# Fitting a minibinder to peptide deformylase

This site on bacterial peptide deformylase poses a mixed chemical problem. Exposed backbone groups need hydrogen-bond partners, nonpolar side chains need cover, and acidic and basic residues lie among them. A binder has to displace water from all of these while making up for the interactions that water provided.

The target sequence is: MTKLKIETGTKNPILRAKSKPVKKFDAALRKFVKDMREAMMKEEGLGIAAPQVGKNIRAFIVVMDYNKKSERILAMINPEIVTKSEEMEEGEEGCLSLPGKFAKVMRHKEITVEFFDLDCVRQVLNLRNLNARVVQHENDHIEGVLFVDRLAEGAIIEEIDVKRKKGDKDGEKRI

The starting minibinder, 65 residues long, is: MRLKGSLEDEIFTRRLKRIVERLTAKGEYQKAYSLLAKNLSKEKNEAVSFIIRVNMQLVEAAMLQ

The two are predicted to dock like this:
Amino acid sequence: MTKLKIETGTKNPILRAKSKPVKKFDAALRKFVKDMREAMMKEEGLGIAAPQVGKNIRAFIVVMDYNKKSERILAMINPEIVTKSEEMEEGEEGCLSLPGKFAKVMRHKEITVEFFDLDCVRQVLNLRNLNARVVQHENDHIEGVLFVDRLAEGAIIEEIDVKRKKGDKDGEKRI
Amino acid sequence: MRLKGSLEDEIFTRRLKRIVERLTAKGEYQKAYSLLAKNLSKEKNEAVSFIIRVNMQLVEAAMLQ
């Protein structure tokens, strides 16, 4: 059982390629999506796209309604954003493929996305705020776009280095 | 996509996850789950709470195998 590896780096060609549509909704796709979901959960993400795990297909997973009773994880296959609000919203984003990096990014506040689920059933969702942001972030991945390409005006890329060993003992006390 | 946490929160969740993984590798799933539940009950930060809940789901899945 091979754990999917996260592709990293702003110049990584797998992350920069435009992904191709999924043609077969079969058992292999279901297994791949299951493995992608596990990678997202282990990396504590709100979303993950197939290019981030080495496969240039138009598929991603998103957490919707984060921290609400209606919280759910959706797989979106061959997604298309069909409407975008004129109103934009600034928000902080990080990416599993750019570990430790965070910045303010402008996204459309509201979108309509069409996609297929794993049973190849067409779905349509109107999304706003964080839900819309996560889907736009993941949709950029299947277009070869990274959040650092969309920085808000004047935004600075922040870096957080969690590899320091000093904090391990402090973390244990809190546990 | 990932949400930003404070450095202290990132260190805490990394260490908690490491302990849970060690426990689950030993087959001590109930201990891992109980530790996560204890920390969830104390946690006020939404991002940290999400991480704890995700790890509880991972432990539950491992218990059922």

Every structure and binding outcome described here is a computational prediction, not a measurement.

The binder has an N-terminal loop followed by three helices. The loop hydrogen-bonds to the backbone of target L46, G47 and G94. Helices 1 and 2 meet the target's C-terminal tail around R174 and I175, while helix 3 lies across target M41, E44 and Y66. Each variant is made from, and compared with, the best design so far, called the working design.

## The N-terminal loop and the rim around target E44

Predicted binding with R2N+L16Y worsens. In the starting design, binder R2 forms a salt bridge with target E44, pairs its backbone with target G94 and rests against target L96. Binder L16, in helix 1, touches target I175. Asparagine gives up charge and reach, and tyrosine adds bulk, so either could be responsible. The variant cannot be placed reliably on the target, and the starting design stays.

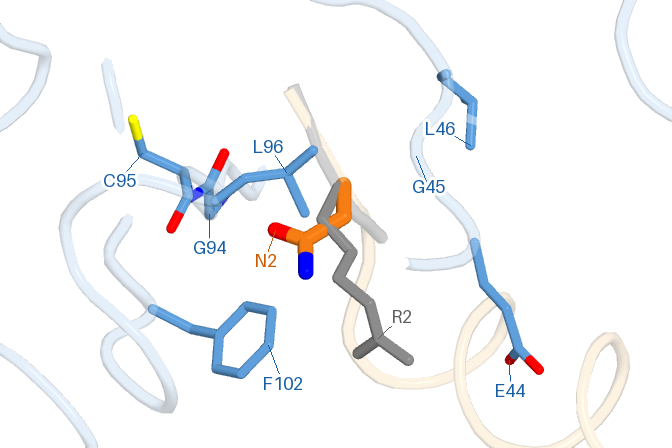
The R2N swap near target E44, G94, L96 and F102, with the old side chain in gray, the new one in orange and target residues in blue. Dashes in these pictures mark polar contacts in a single prediction; the text counts only contacts that most of the models share.

If we make N55R in helix 3, predicted binding goes up sharply. The asparagine only grazes target E44, whereas arginine forms a salt bridge with it and donates a hydrogen bond to the backbone of target K42. A long, positive side chain seems well suited to a rim that offers both a carboxylate and a carbonyl. Elsewhere, binder K17 loses its own bond to that backbone, and binder R14 gains contact with target K163. N55R enters the working design.

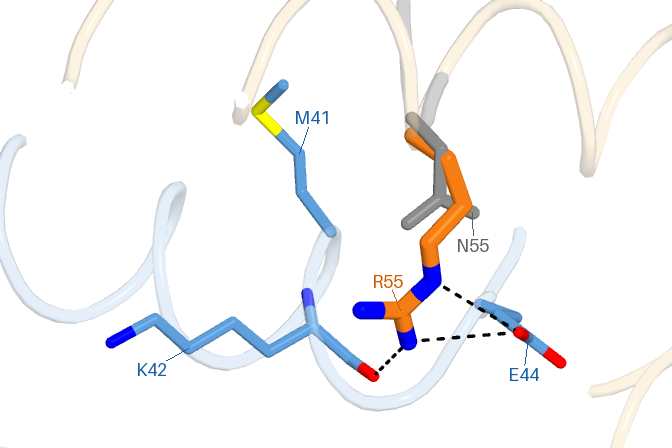
The N55R swap beside target M41, K42 and E44.

Introduce L3F into the N-terminal loop, and what we see is tighter predicted binding. Leucine sits against target L46 and Y66, and phenylalanine keeps both partners while also reaching target L130. The larger ring probably fills this nonpolar patch better. Next door, binder R2 trades its salt bridge with target E44 for packing against target G94 and F102. L3F is carried forward.

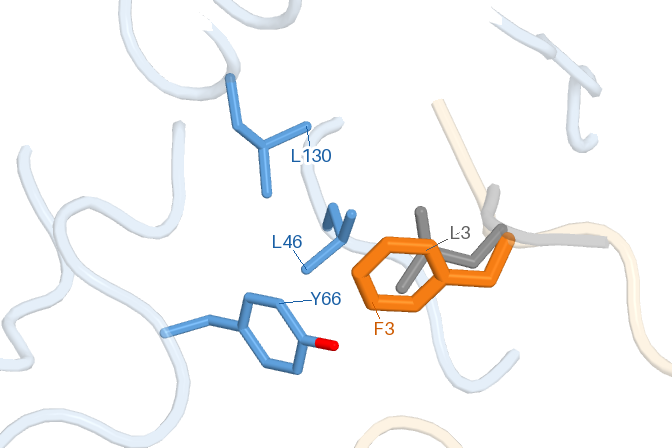
The L3F swap among target L46, Y66 and L130.

## Helix 1 and the target's tail

The next swap is L23M, in helix 1, and the predicted outcome is essentially no change. Neither leucine nor methionine keeps a lasting contact with the target, so exchanging one nonpolar chain for another plausibly matters little. Binder R15 loses its packing against target I175 at no evident cost. The working design keeps L23.

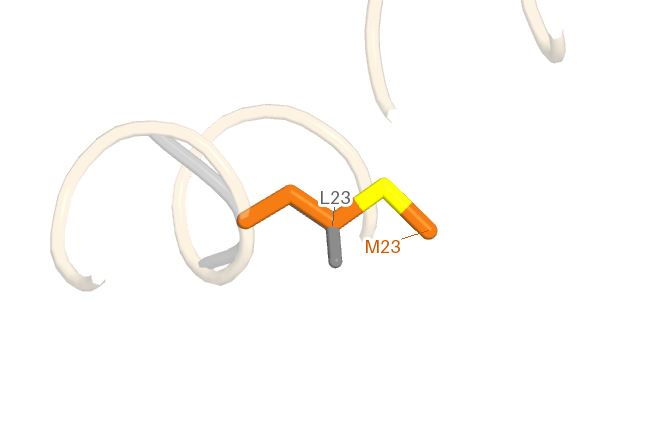
The L23M swap, with no target residue near enough to be drawn.

Now consider R15L, which is predicted to do next to nothing to binding. Arginine at this helix 1 position forms a salt bridge with target E172 and touches target I175. Leucine instead lies against target D168, G171 and E172. The new packing may offset the lost charge pair, or that pair may be worth little in competition with water. The swap is not kept.

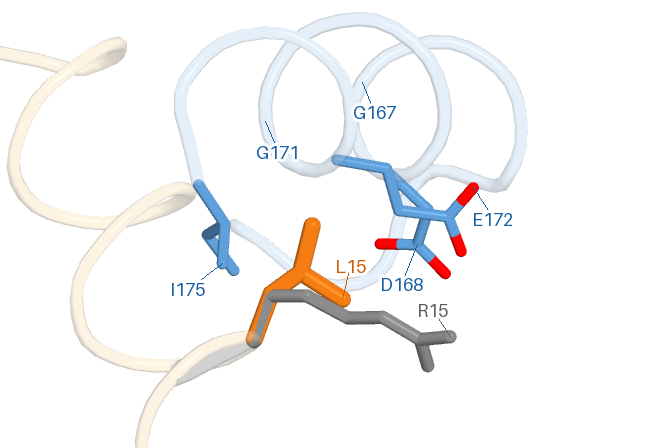
The R15L swap alongside target D168, G171, E172 and I175.

Between the working design and the R14N+L58M variant, the better predicted binder is the working design, by a wide margin. Binder R14 in helix 1 leans on target V162, and binder L58 in helix 3 covers target M41 and K42. Asparagine may be too short for the first job, or methionine too flexible for the second. The variant has no dependable bound structure, and the two effects cannot be separated.

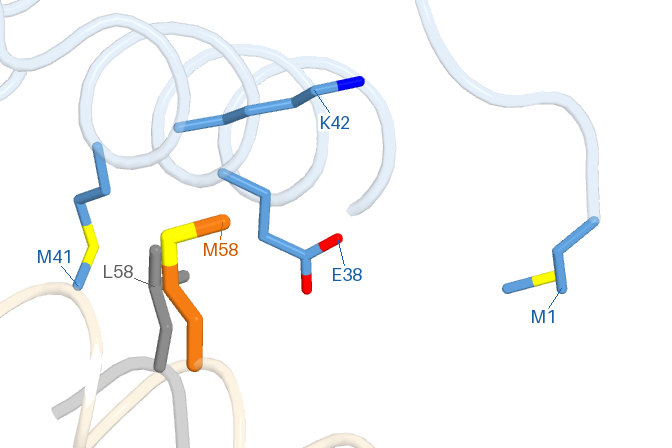
The L58M swap near target M1, E38, M41 and K42.

## The loop's groove and the flanking helices

Computed binding with K4M worsens greatly. In the N-terminal loop, lysine lays its chain along target E92, F102 and I160 and ends in a salt bridge with target E158. Methionine is nearly as long but uncharged, and it retains only the contact with target F102. The likely lesson is that the charged tip both pairs with the acid and holds the rest of the side chain in place. Binder K4 stays.

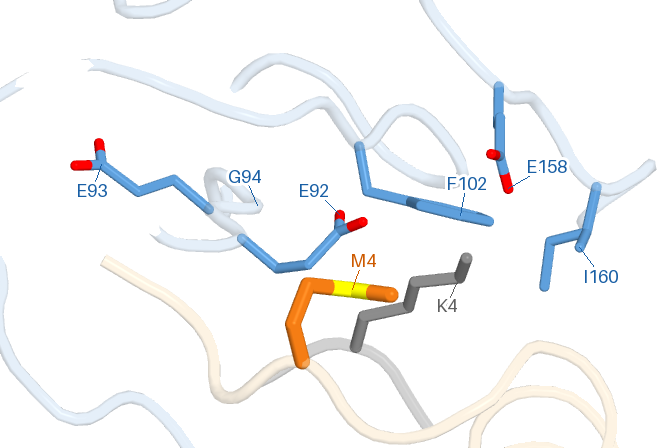
The K4M swap among target E92, F102, E158 and I160.

If we make M1K+I11V, predicted binding goes down steeply. Binder M1 nestles against target E93, R133, V134 and H137, with its backbone bonded to target L46, G47 and E138. Binder I11, in helix 1, touches target V162. The variant has no trustworthy placement and is set aside. Putting a charge into methionine's snug niche is a plausible cause, although the shortening at binder position 11 is not tested separately.

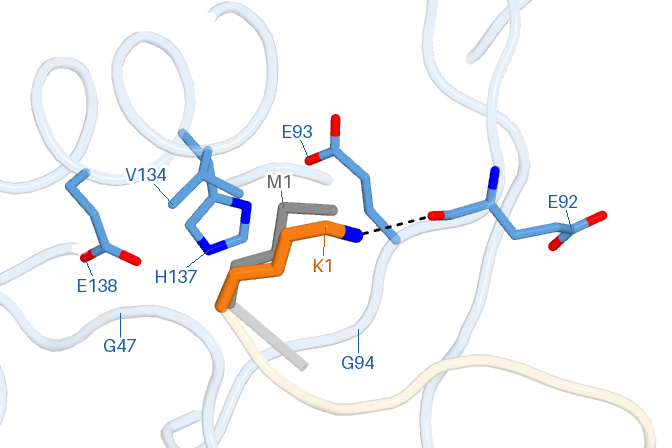
The M1K swap surrounded by target G47, E93, V134, H137 and E138.

With F12Y+L58M, what we see is much looser predicted binding. Binder F12 in helix 1 rests on target R174 and I175, while binder L58 covers target M41 and K42. The new contacts are unknown because the modelled complex is too uncertain. Tyrosine's hydroxyl may be hard to accommodate, but L58M has now appeared in two poor variants, which makes it a suspect without proving the case. Neither swap is kept.

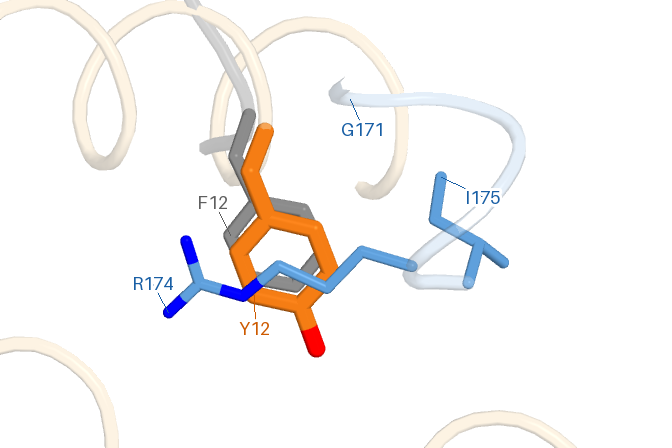
The F12Y swap next to target G171, R174 and I175.

Back in the loop, the swap is R2S, and the predicted outcome is a large decline. Arginine stretches over target G94, C95, L96 and F102. Serine preserves the backbone pairing with target G94 and adds hydrogen bonds to the backbone of target G94 and C95, yet it loses the packing. Those bonds apparently cannot replace the surface that a long side chain covers, a reading that also fits the earlier variant containing R2N. Arginine remains.

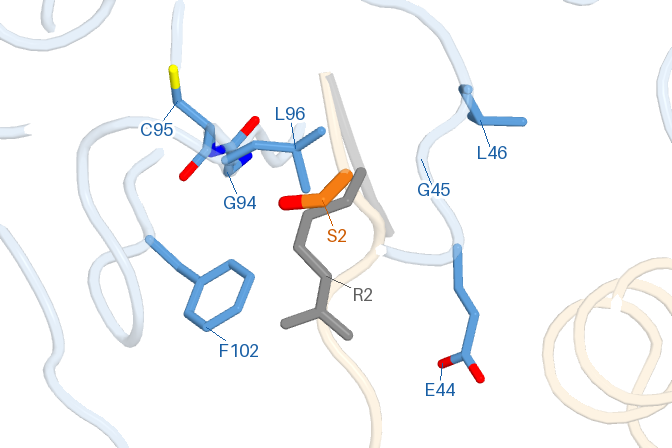
The R2S swap near target G94, C95, L96 and F102.

Take K17T, in helix 1, where the prediction is reduced binding. Lysine only brushes target K42, E43 and E44, and threonine brushes target E44 alone. Such faint contacts do not explain the result well. Lysine may contribute a longer-range attraction to the acidic rim, which a short, neutral residue cannot supply. The working design is unchanged.

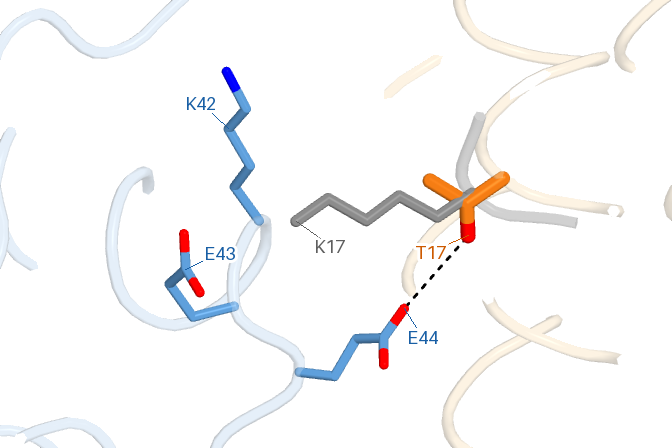
The K17T swap beside target K42, E43 and E44.

Of the working design and the L58F variant, the working design is predicted to bind far better. Leucine fits against target M41 and K42, whereas phenylalanine leaves the binder without a reliable docked position. Here the swap stands alone, so the loss can be assigned to binder position 58. Together with the L58M variants, it suggests that leucine's compact, branched shape matters and that being nonpolar is not enough.

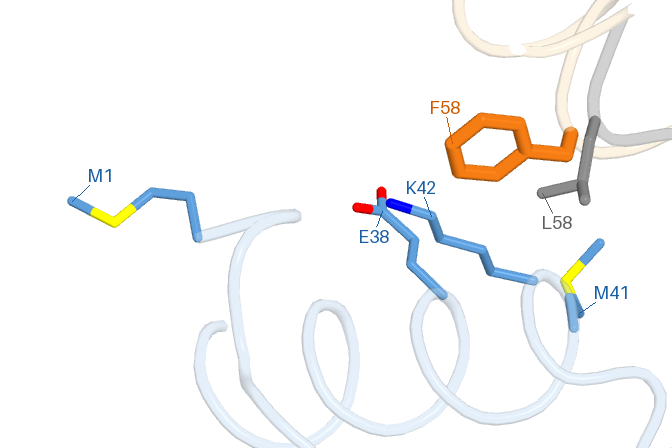
The L58F swap near target M1, E38, M41 and K42.

## The rim and the outer edges of the interface

Predicted binding with G5L+K17R improves. At binder position 5, in the loop, glycine and leucine alike make only glancing contact with target I160. At binder position 17, arginine turns lysine's loose approach into a salt bridge with target E43 and a hydrogen bond to the backbone of target K42. This echoes N55R and makes arginine an attractive explanation, but leucine could also help by restricting the loop's motion. Both swaps join the working design, with the credit unresolved.

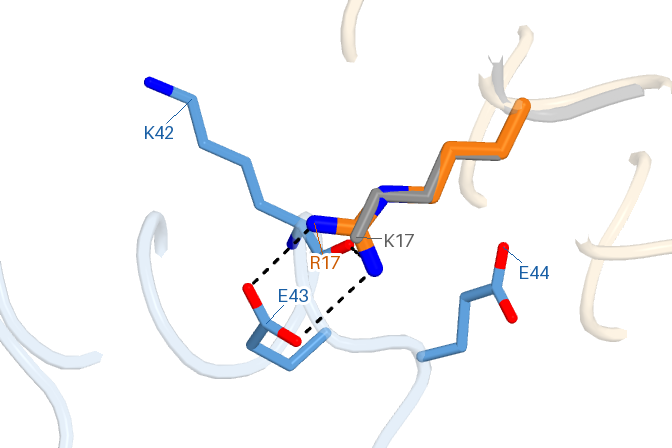
The K17R swap beside target K42, E43 and E44.

If we make R22E in helix 1, predicted binding stays put. Neither side chain holds a contact with the target, which probably explains why even a charge reversal passes unnoticed. The working design keeps R22.

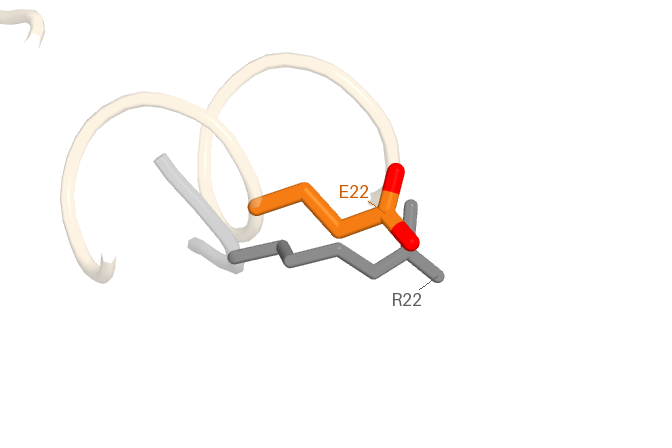
The R22E swap, with no target residue close enough to appear.

Introduce A47P+V54T into helix 3, and we see tighter modelled binding. Alanine skims target Y66, and proline skims target Y66 and N67. Threonine sits on target M41 just as the similarly shaped valine does. These local contacts offer no clear explanation. Proline near the start of the helix may steady its position, and farther away binder R2 exchanges its salt bridge with target E44 for packing against target G94, C95 and F102. The pair is carried forward together.

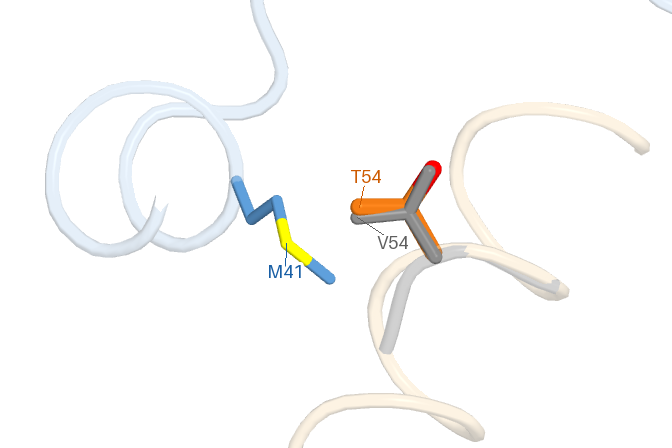
The V54T swap next to target M41.

The next variant is T13S+N39D, and the predicted outcome is a decline. In helix 1, serine converts threonine's faint contact with target E44 into a hydrogen bond. In helix 2, aspartate loses asparagine's light contact with target R174 and I175. Binder D9 also loses its salt bridge with target R174, and binder R2 slips off target C95 and F102. These losses may outweigh the new bond, though neither swap can be blamed alone. Both are dropped.

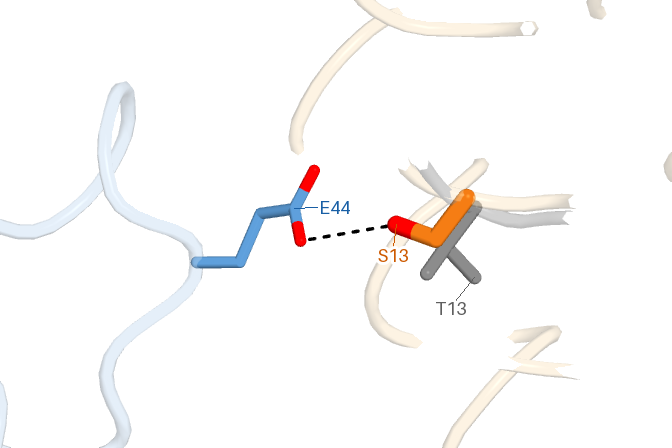
The T13S swap next to target E44.

Now take N39H, for which the prediction is no real effect on binding. Histidine settles against target I175, where asparagine only grazes target R174 and I175. An added contact at the very end of the target chain may be too mobile to count for much. The working design keeps N39.

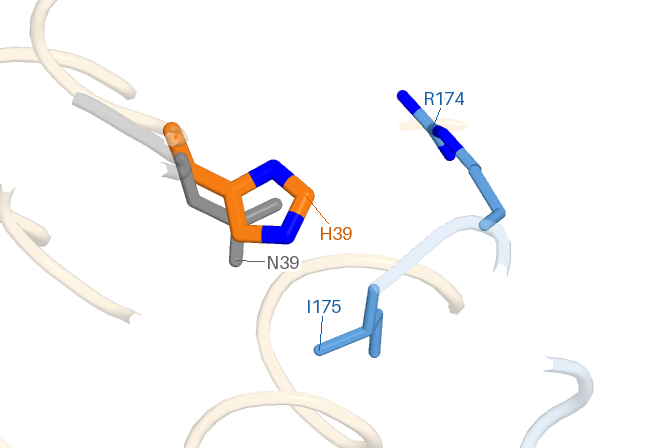
The N39H swap alongside target R174 and I175.

## The whole interface

The best design overall carries L3F+G5L+K17R+A47P+V54T+N55R. It is predicted to bind far better than the starting design, and its interface is modelled with confidence.

Its sequence is: MRFKLSLEDEIFTRRLRRIVERLTAKGEYQKAYSLLAKNLSKEKNEPVSFIIRTRMQLVEAAMLQ

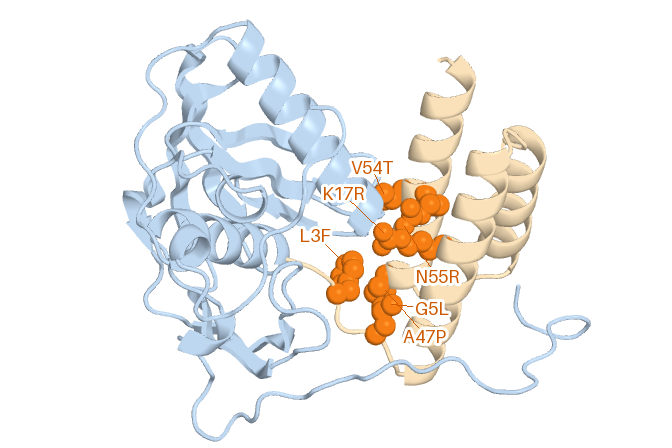
The final complex, with the target in pale blue, the binder in pale orange and the side chains that differ from the start as orange spheres.

The predictions favor an N-terminal loop that combines backbone hydrogen bonds with substantial side chains. Binder M1 fills the niche by target V134 and H137, binder R2 reaches over target L96 and F102, and an aromatic binder F3 covers target L46 and Y66. Binder K4 supplies both length and a positive charge for target E92 and E158.

Along the rim, they favor arginine at binder position 55 and, in company with L5, at position 17. Each arginine pairs with a target glutamate while bonding to the backbone of target K42. In helix 3, binder F50 covers target L46, V63 and Y66, leucine is preferred at binder position 58, and binder P47 and T54 are favored as a pair. Binder D9, F12 and L16 meet the target's tail, though no variant isolates their contributions.

The predictions argue against shortening binder R2, removing the positive charge at binder positions 4 or 17, and placing phenylalanine at binder position 58. The swaps tried singly at binder positions 15, 22, 23 and 39 make little difference. What this target appears to reward is close packing around the loop and long, positive side chains that reach its acids.